# Tuning a helical minibinder against an octopus gag domain protein

An arginine on one of the target's helices brings two kinds of chemistry together: in the starting model, it pairs with acidic side chains on the binder's first helix and lies against a leucine on the second. The target is a retrotransposon gag domain-containing protein from Octopus, and its partner is a 68-residue minibinder. Nothing here is measured in a lab; both the structures and the outcomes are computed.

Target sequence: MRESEIASPVAVQMNLDLTMNLDADDVVETFKKFKQKIPERFNCRRKVSYILLWMGEKGLDLFNSWDMSESDFSNPDTLLEKCERYQEPRSNHRIHRYEFQGLKQDPQETINNFLSRLKNVAEKCRFKDKDERIVDQLIWGCAHKEVQKSLIGKDALQLIEAVDTARVFEAITKQMTSPFKQKQ

Starting binder sequence: SEERLETFREEFEDLQGFTRLFERQYRRIRRRSGSSGASSPRARRFLQSFLRVFDFLFRSMVDEFLSQ

Folding the sequences together gives this model.
């Protein structure tokens, strides 16, 4: 009871080295972590102010640029929304490019389904040459090493050529496993 | 009441903690700028921004105490 409930200055224990990087970090997840560290007894205005300070120099600069009103200070979720909107136009495509680089064909996934996933994410990436990036990732992420070996050495590869090659290998593999199953 | 005064004191100590964190960052910004004094645009902007946040924090704390 007499222990310093919440008392230890939470802000004093928070090192600004833990500040959020709005250009690189997952804003939603980081915001939730900081919000969880703020004592529940704090009013919303105080909570918003602590979050702004934990966002560091960039957060304070954004506070000036957002021209936040007192009503904007009344809800920490309003601050999260502003952070998301700031990040979206500046680094939204970077997040999607990071996601794109991790796409790999699942073992049971058809090449058409894999291509569809690649196209969906690439739509958000703002690549200079979207088709070239899709070809590169198709080769890199393909589950079949034979497809990778066939395509990796080609310099001027069109997307349709890469997809057709992958479909051919997929069909051959399926054909080789299907005939032995057809003994009726 | 005495409990309210203790709560106010604890919150004021939190605010003092933020001031110490600010001082550390402010010194870092001034060092990187190579400027001394208030002539550094980056350091001046940082100070102005902090003062606005500090003002909201302090006013909120005082208003809550007085309204009770």
């Amino acid at each position: 009871m007499r222990e310093s409930e919440i008392a230890s200055p939470v802000a004093v224990q928070m090192n600004l080295d833990l500040t959020m990087n709005l250009d690189a970090d997952d804003v939603v997840e980081t915001f939730k972590k900081f919000k969880q560290k703020i004592p529940e007894r704090f009013n919303c205005r105080r909570k918003v102010s602590y979050i702004l300070l934990w966002m560091g120099e960039k957060g304070l600069d954004l506070f000036n640029s957002w021209d936040m009103s007192e009503s904007d200070f009344s809800n920490p979720d309003t601050l999260l929304e502003k952070c998301e909107r700031y990040q979206e136009p500046r680094s939204n495509h970077r997040i999607h490019r990071y996601e794109f680089q991790g796409l790999k064909q699942d073992p049971q996934e058809t090449i058409n389904n894999f291509l569809s996933r690649l196209k969906n994410v690439a739509e958000k990436c703002r690549f200079k040459d979207k088709d070239e990036r899709i070809v590169d990732q198709l080769i890199w992420g393909c589950a079949h090493k034979e497809v990778q070996k066939s395509l990796i050495g080609k310099d001027a590869l069109q997307l349709i050529e890469a997809v057709d090659t992958a479909r051919v290998f997929e069909a051959i593999t399926k054909q080789m496993t299907s005939p032995f199953k057809q003994k009726q | 009441s005495e409990e309210r005064l203790e709560t106010f004191r604890e919150e004021f100590e939190d605010l003092q903690g933020f001031t110490r964190l600010f001082e550390r960052q402010y010194r870092r910004i001034r060092r990187r700028s190579g400027s001394s004094g208030a002539s550094s645009p980056r350091a001046r902007r940082f100070l102005q921004s902090f003062l606005r946040v500090f003002d909201f924090l302090f006013r909120s704390m005082v208003d809550e105490f007085l309204s009770q």

Each design makes one change to the parent sequence, meaning the best binder so far.

## Side chains along both binder helices

Design 1 changes L to Y at position 21, on helix 1, where the leucine rests against target L16. The variant and the parent sequence are predicted to bind about equally well. The pose shifts, and the tyrosine only grazes target L16, T19, L53 and G56. The larger ring seems to find no snug place to sit, and the leucine stays.

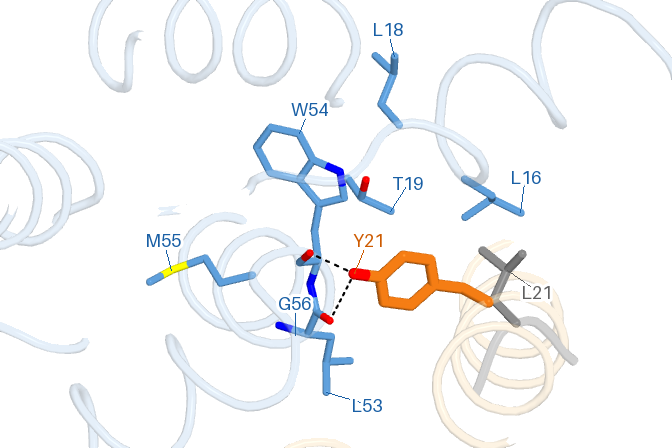
L to Y at position 21, with the old side chain in gray, the new one in orange, and target residues including L16, T19, L53 and G56 in blue. Each close-up shows one of several predicted models, with close polar atoms joined by dashes; the text goes by what most predictions agree on, which may be fewer bonds.

Design 2 changes F to Y at position 56, on helix 2, where the ring lies against target R45, E70 and F73. Predicted affinity holds steady. Tyrosine keeps the same neighbors, which suggests that its hydroxyl is tolerated but adds little. The change is not kept.

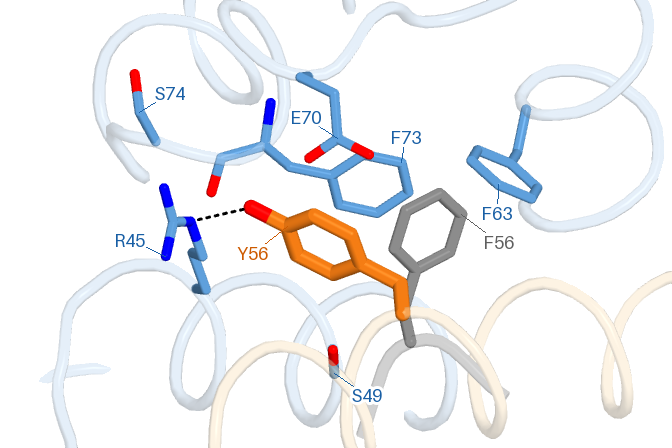
F to Y at position 56, with target R45, F63, E70 and F73.

Design 3 changes L to I at position 21, again replacing the leucine that meets target L16. The modelled interface becomes neither stronger nor weaker. Isoleucine merely brushes target M14 and N15. Since both replacements loosen the contact with L16 at no clear cost, that contact probably contributes little. The parent sequence keeps leucine.

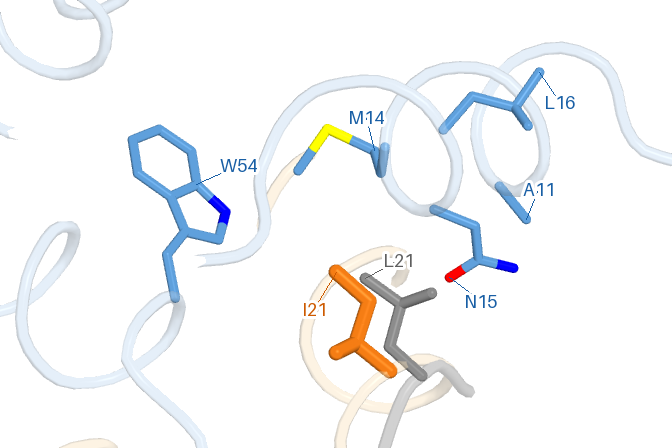
L to I at position 21, with target M14, N15 and L16.

## The surface around target L53, E57 and L60

Design 4 changes F to R at position 50, on helix 2, where the phenylalanine lightly touches target L53 and L60. The resulting binder is predicted to grip less firmly than the parent sequence and is set aside. It has no reliable pose from which to read contacts. A plausible cause is the cost of putting a charge beside leucines, which cannot replace the water it loses.

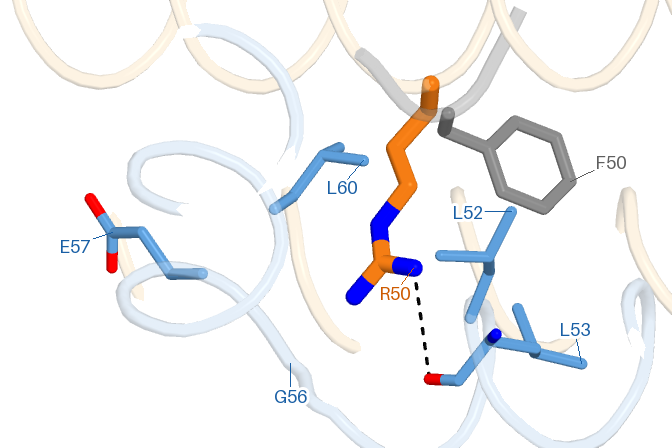
F to R at position 50, with target L52, L53 and L60.

Design 5 changes I to R at position 29, on helix 1, where the isoleucine leans on target E57. This variant is predicted to bind more weakly, so it is dropped. Its placement on the target is uncertain. Arginine beside glutamate looks attractive, but target E57 already pairs with binder R42, so another positive charge may add repulsion while sacrificing nonpolar packing.

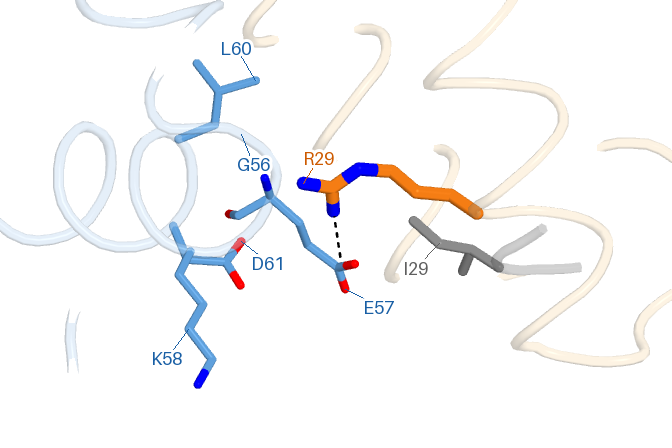
I to R at position 29, with target E57, K58, L60 and D61.

Design 6 changes F to Y at position 50, the ring that skims target L53 and L60. Computed affinity stays about level. Tyrosine settles more closely against L53, but with no clear gain it is not adopted. Taken with the arginine result, this suggests that an uncharged aromatic ring suits the position.

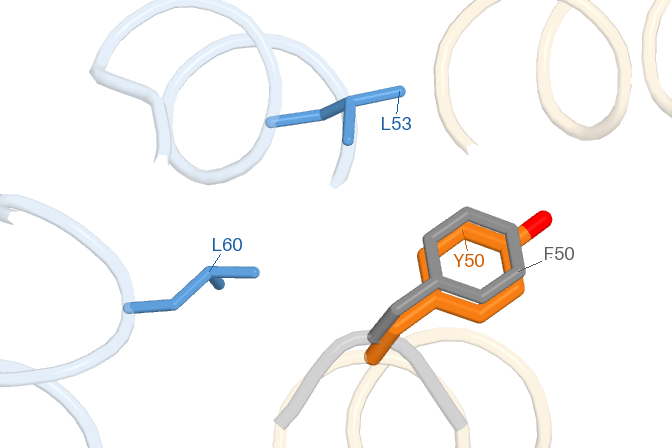
F to Y at position 50, with target L53 and L60.

Design 7 changes I to K at position 29, replacing the isoleucine beside target E57. The predicted interface becomes weaker, and isoleucine stays. As with arginine, no dependable pose emerges. Both results fit the idea that this position needs nonpolar packing more than another long, positive side chain.

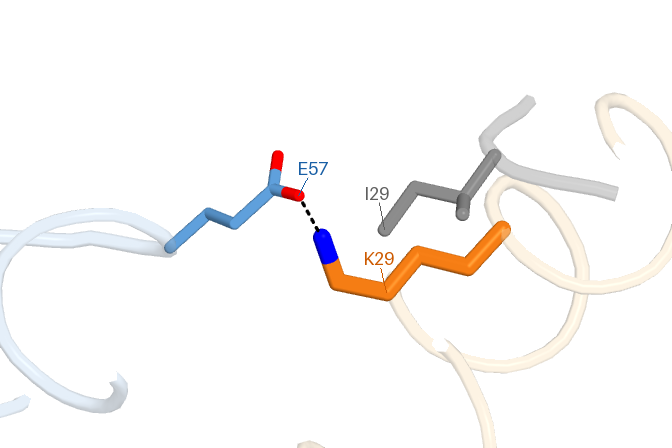
I to K at position 29, with target E57.

## Helix 1 and the target's arginine patch

Design 8 changes R to K at position 20, where the arginine makes no lasting contact with the target. The binder is expected to hold on about as firmly as the parent sequence. Lysine finds no steady partner either, so keeping the charge away from the contact surface seems to matter little. Arginine remains.

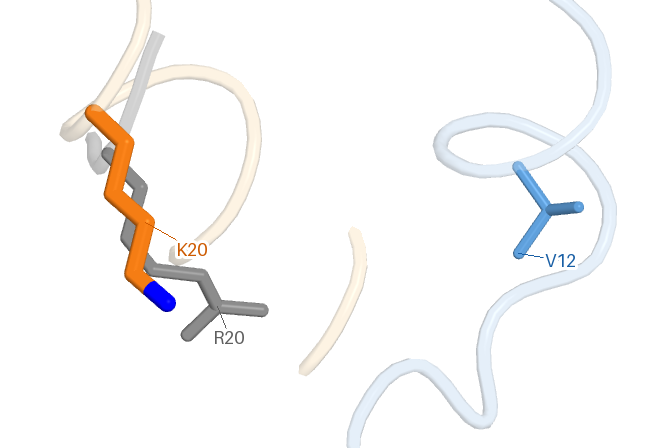
R to K at position 20, with target V12.

Design 9 changes D to E at position 14, where the aspartate touches target P9 and forms a salt bridge with target R46. Variant and parent sequence come out about even in predicted binding. Glutamate gives up those contacts and only grazes target Y50. Elsewhere, binder E64 pairs with target R46 and binder V53 meets target L52, perhaps offsetting the loss. Aspartate stays.

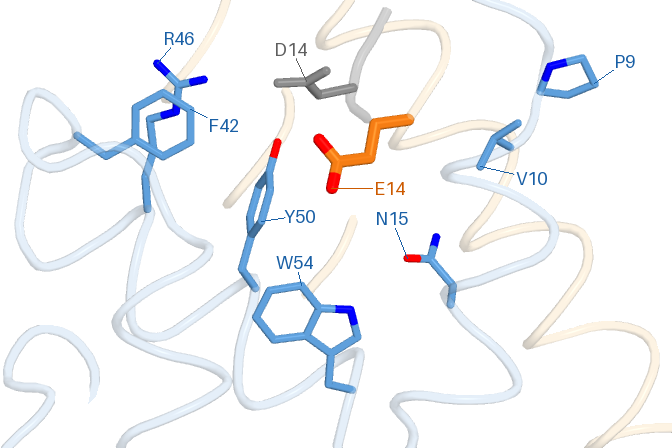
D to E at position 14, with target P9, R46 and Y50.

Design 10 changes E to D at position 11, where the glutamate forms salt bridges with target R41 and R46 and lies along R46. Predicted affinity rises sharply, and this design becomes the parent sequence. Aspartate keeps the same partners with a side chain shorter by one methylene group. The new contacts appear elsewhere: binder D14 hydrogen-bonds to target Y50, binder F18 meets target W54, and binder V53 reaches target L52. The shorter acid may draw helix 1 into a better fit while preserving the charge pairing.

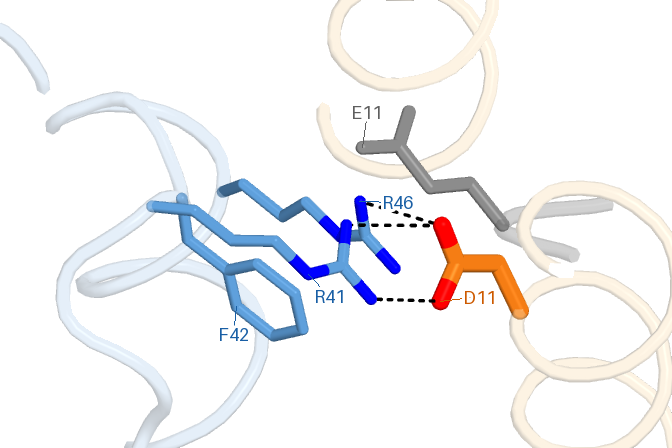
E to D at position 11, with target R41, F42 and R46.

Design 11 changes D to T at position 14. In the new parent sequence, this aspartate hydrogen-bonds to target S8 and Y50 and sits against V10 and Y50. The modelled interface becomes much weaker, and the change is discarded. Threonine still touches Y50 but makes neither hydrogen bond. Binder F56 also loses target F63, and binder E64 loses target N43. A small neutral hydroxyl apparently cannot stand in for the carboxylate.

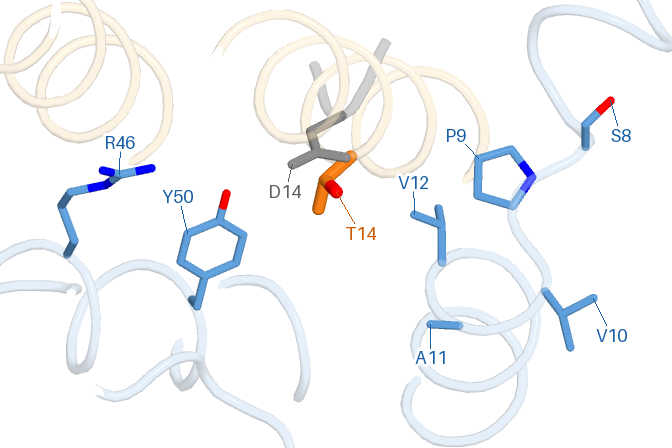
D to T at position 14, with target S8, V10 and Y50.

Design 12 changes D to P at position 14, replacing the same partner of target S8, V10 and Y50. The predicted grip is far looser, so aspartate stays. The pose shifts, leaving proline against target S49 and Y50. On helix 2, binder F56, R59 and S60 lose their respective contacts with target F63, E70 and R46. Proline lacks a backbone amide hydrogen and may distort the helix. It also removes the charge, as threonine does, whereas glutamate keeps it and is tolerated in the earlier parent sequence.

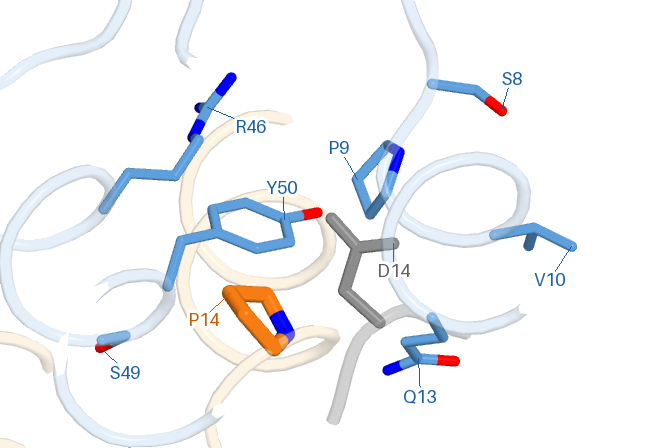
D to P at position 14, with target S8, V10, S49 and Y50.

Design 13 changes F to W at position 22, where the phenylalanine has no consistent contact with the target. The variant is predicted to bind far more weakly and is not kept. It cannot be placed with confidence, so target contacts do not explain the loss. The bulkier ring may disturb how the binder's own helices fit together.

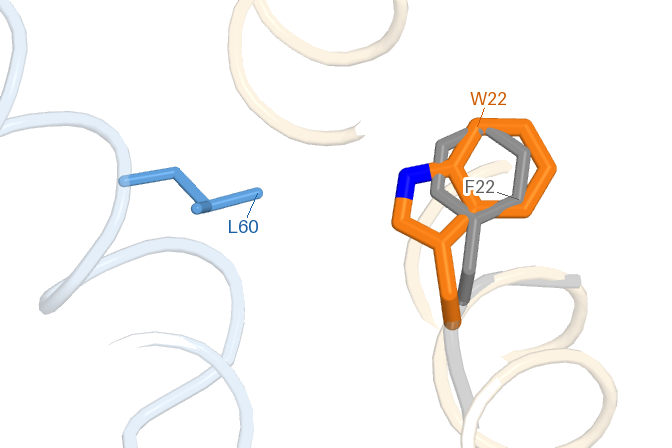
F to W at position 22, with the variant laid onto the parent sequence's pose and target L60 shown.

## The target's F63 and F73 patch and the E57 edge

Design 14 changes F to I at position 56, where the ring now lies against target F63, E70 and F73. Predicted affinity goes up, and the change joins D11 in the parent sequence. Isoleucine keeps E70 and F73. On helix 1, binder R24 gains contact with target L16, and binder Q25 and R28 with target M20. On helix 2, binder S60 loses target R46 and binder E64 loses target N43. The smaller, still nonpolar side chain may let the binder settle in a way that brings more of helix 1 against the target.

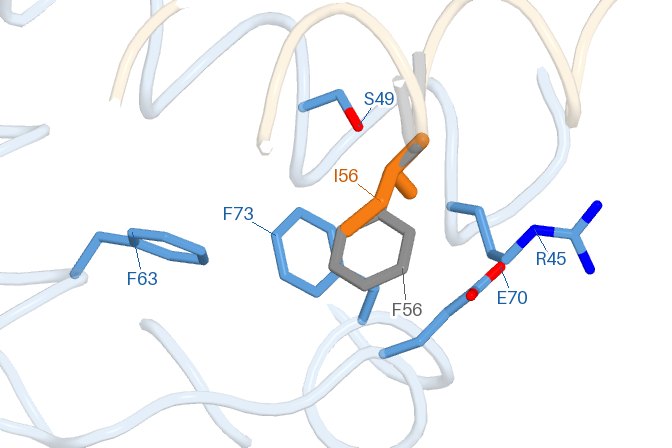
F to I at position 56, with target F63, E70 and F73.

Design 15 changes V to Y at position 53, on helix 2, where the valine nestles among target S49, L52, L53, L60, F63 and F73. The computed interface becomes far weaker, and valine is retained. No trustworthy pose is found. This largely hydrophobic pocket probably has too little room for a ring and little to offer a buried hydroxyl.

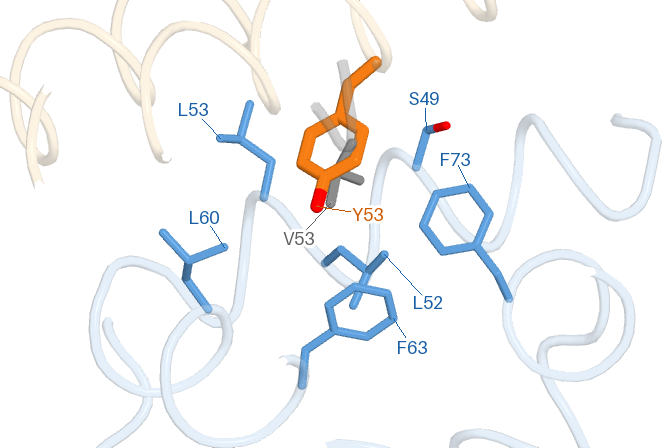
V to Y at position 53, with target S49, L52, L53, L60, F63 and F73.

Design 16 changes I to L at position 29, where the isoleucine still rests on target E57. The binder is predicted to grip about as firmly as the parent sequence, which stays as it is. Leucine keeps the E57 contact. Nearby, binder L21 gains target N15 and binder R24 loses target L16, while binder Q25 leaves target M20 and moves its hydrogen bond from the backbone of E57 to the side chain. Set beside arginine and lysine, leucine suggests that nonpolar character matters more here than exact branching.

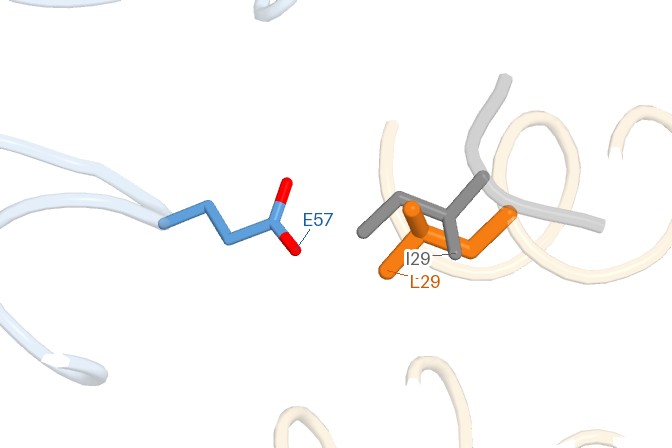
I to L at position 29, with target E57.

## The interface as a whole

The best binder overall is design 14, which carries E to D at position 11 and F to I at position 56. Its interface is modelled with confidence, and it is predicted to bind far better than the starting sequence.

Final binder sequence: SEERLETFREDFEDLQGFTRLFERQYRRIRRRSGSSGASSPRARRFLQSFLRVFDILFRSMVDEFLSQ

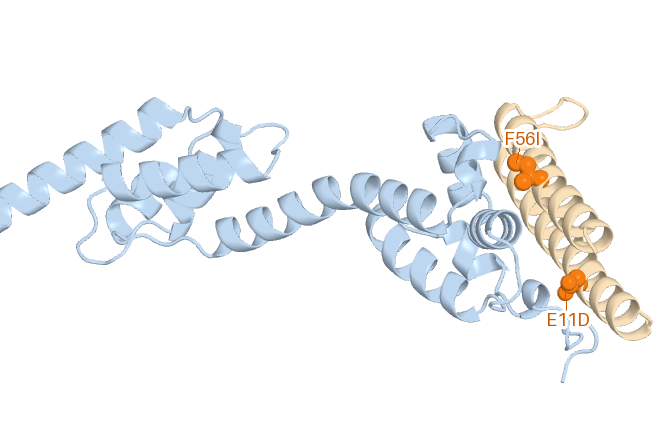
The whole final complex, with the target in pale blue, the binder in pale orange, and the changed side chains D11 and I56 as orange spheres.

The predictions favor a binder with a closely fitted nonpolar center. Binder V53 fills the pocket lined by target L52, L53, L60, F63 and F73, and appears to need a compact side chain. Binder F18 lies against target Y50, L53 and W54, and F46 and L57 extend the packing, though these three are not varied here. Position 50 accepts phenylalanine or tyrosine, position 56 does better with isoleucine than with phenylalanine, and position 29 suits isoleucine or leucine despite facing a glutamate.

Beside that center, the predictions favor acids on helix 1: a short aspartate at position 11 for target R41 and R46, and a carboxylate at position 14 near target Y50. Positions 20 and 21 tolerate the replacements tried. The changes to avoid, on these predictions, are a positive charge at position 29 or 50, threonine or proline at 14, tyrosine at 53, and tryptophan at 22, even though the original residue there has no steady contact with the target.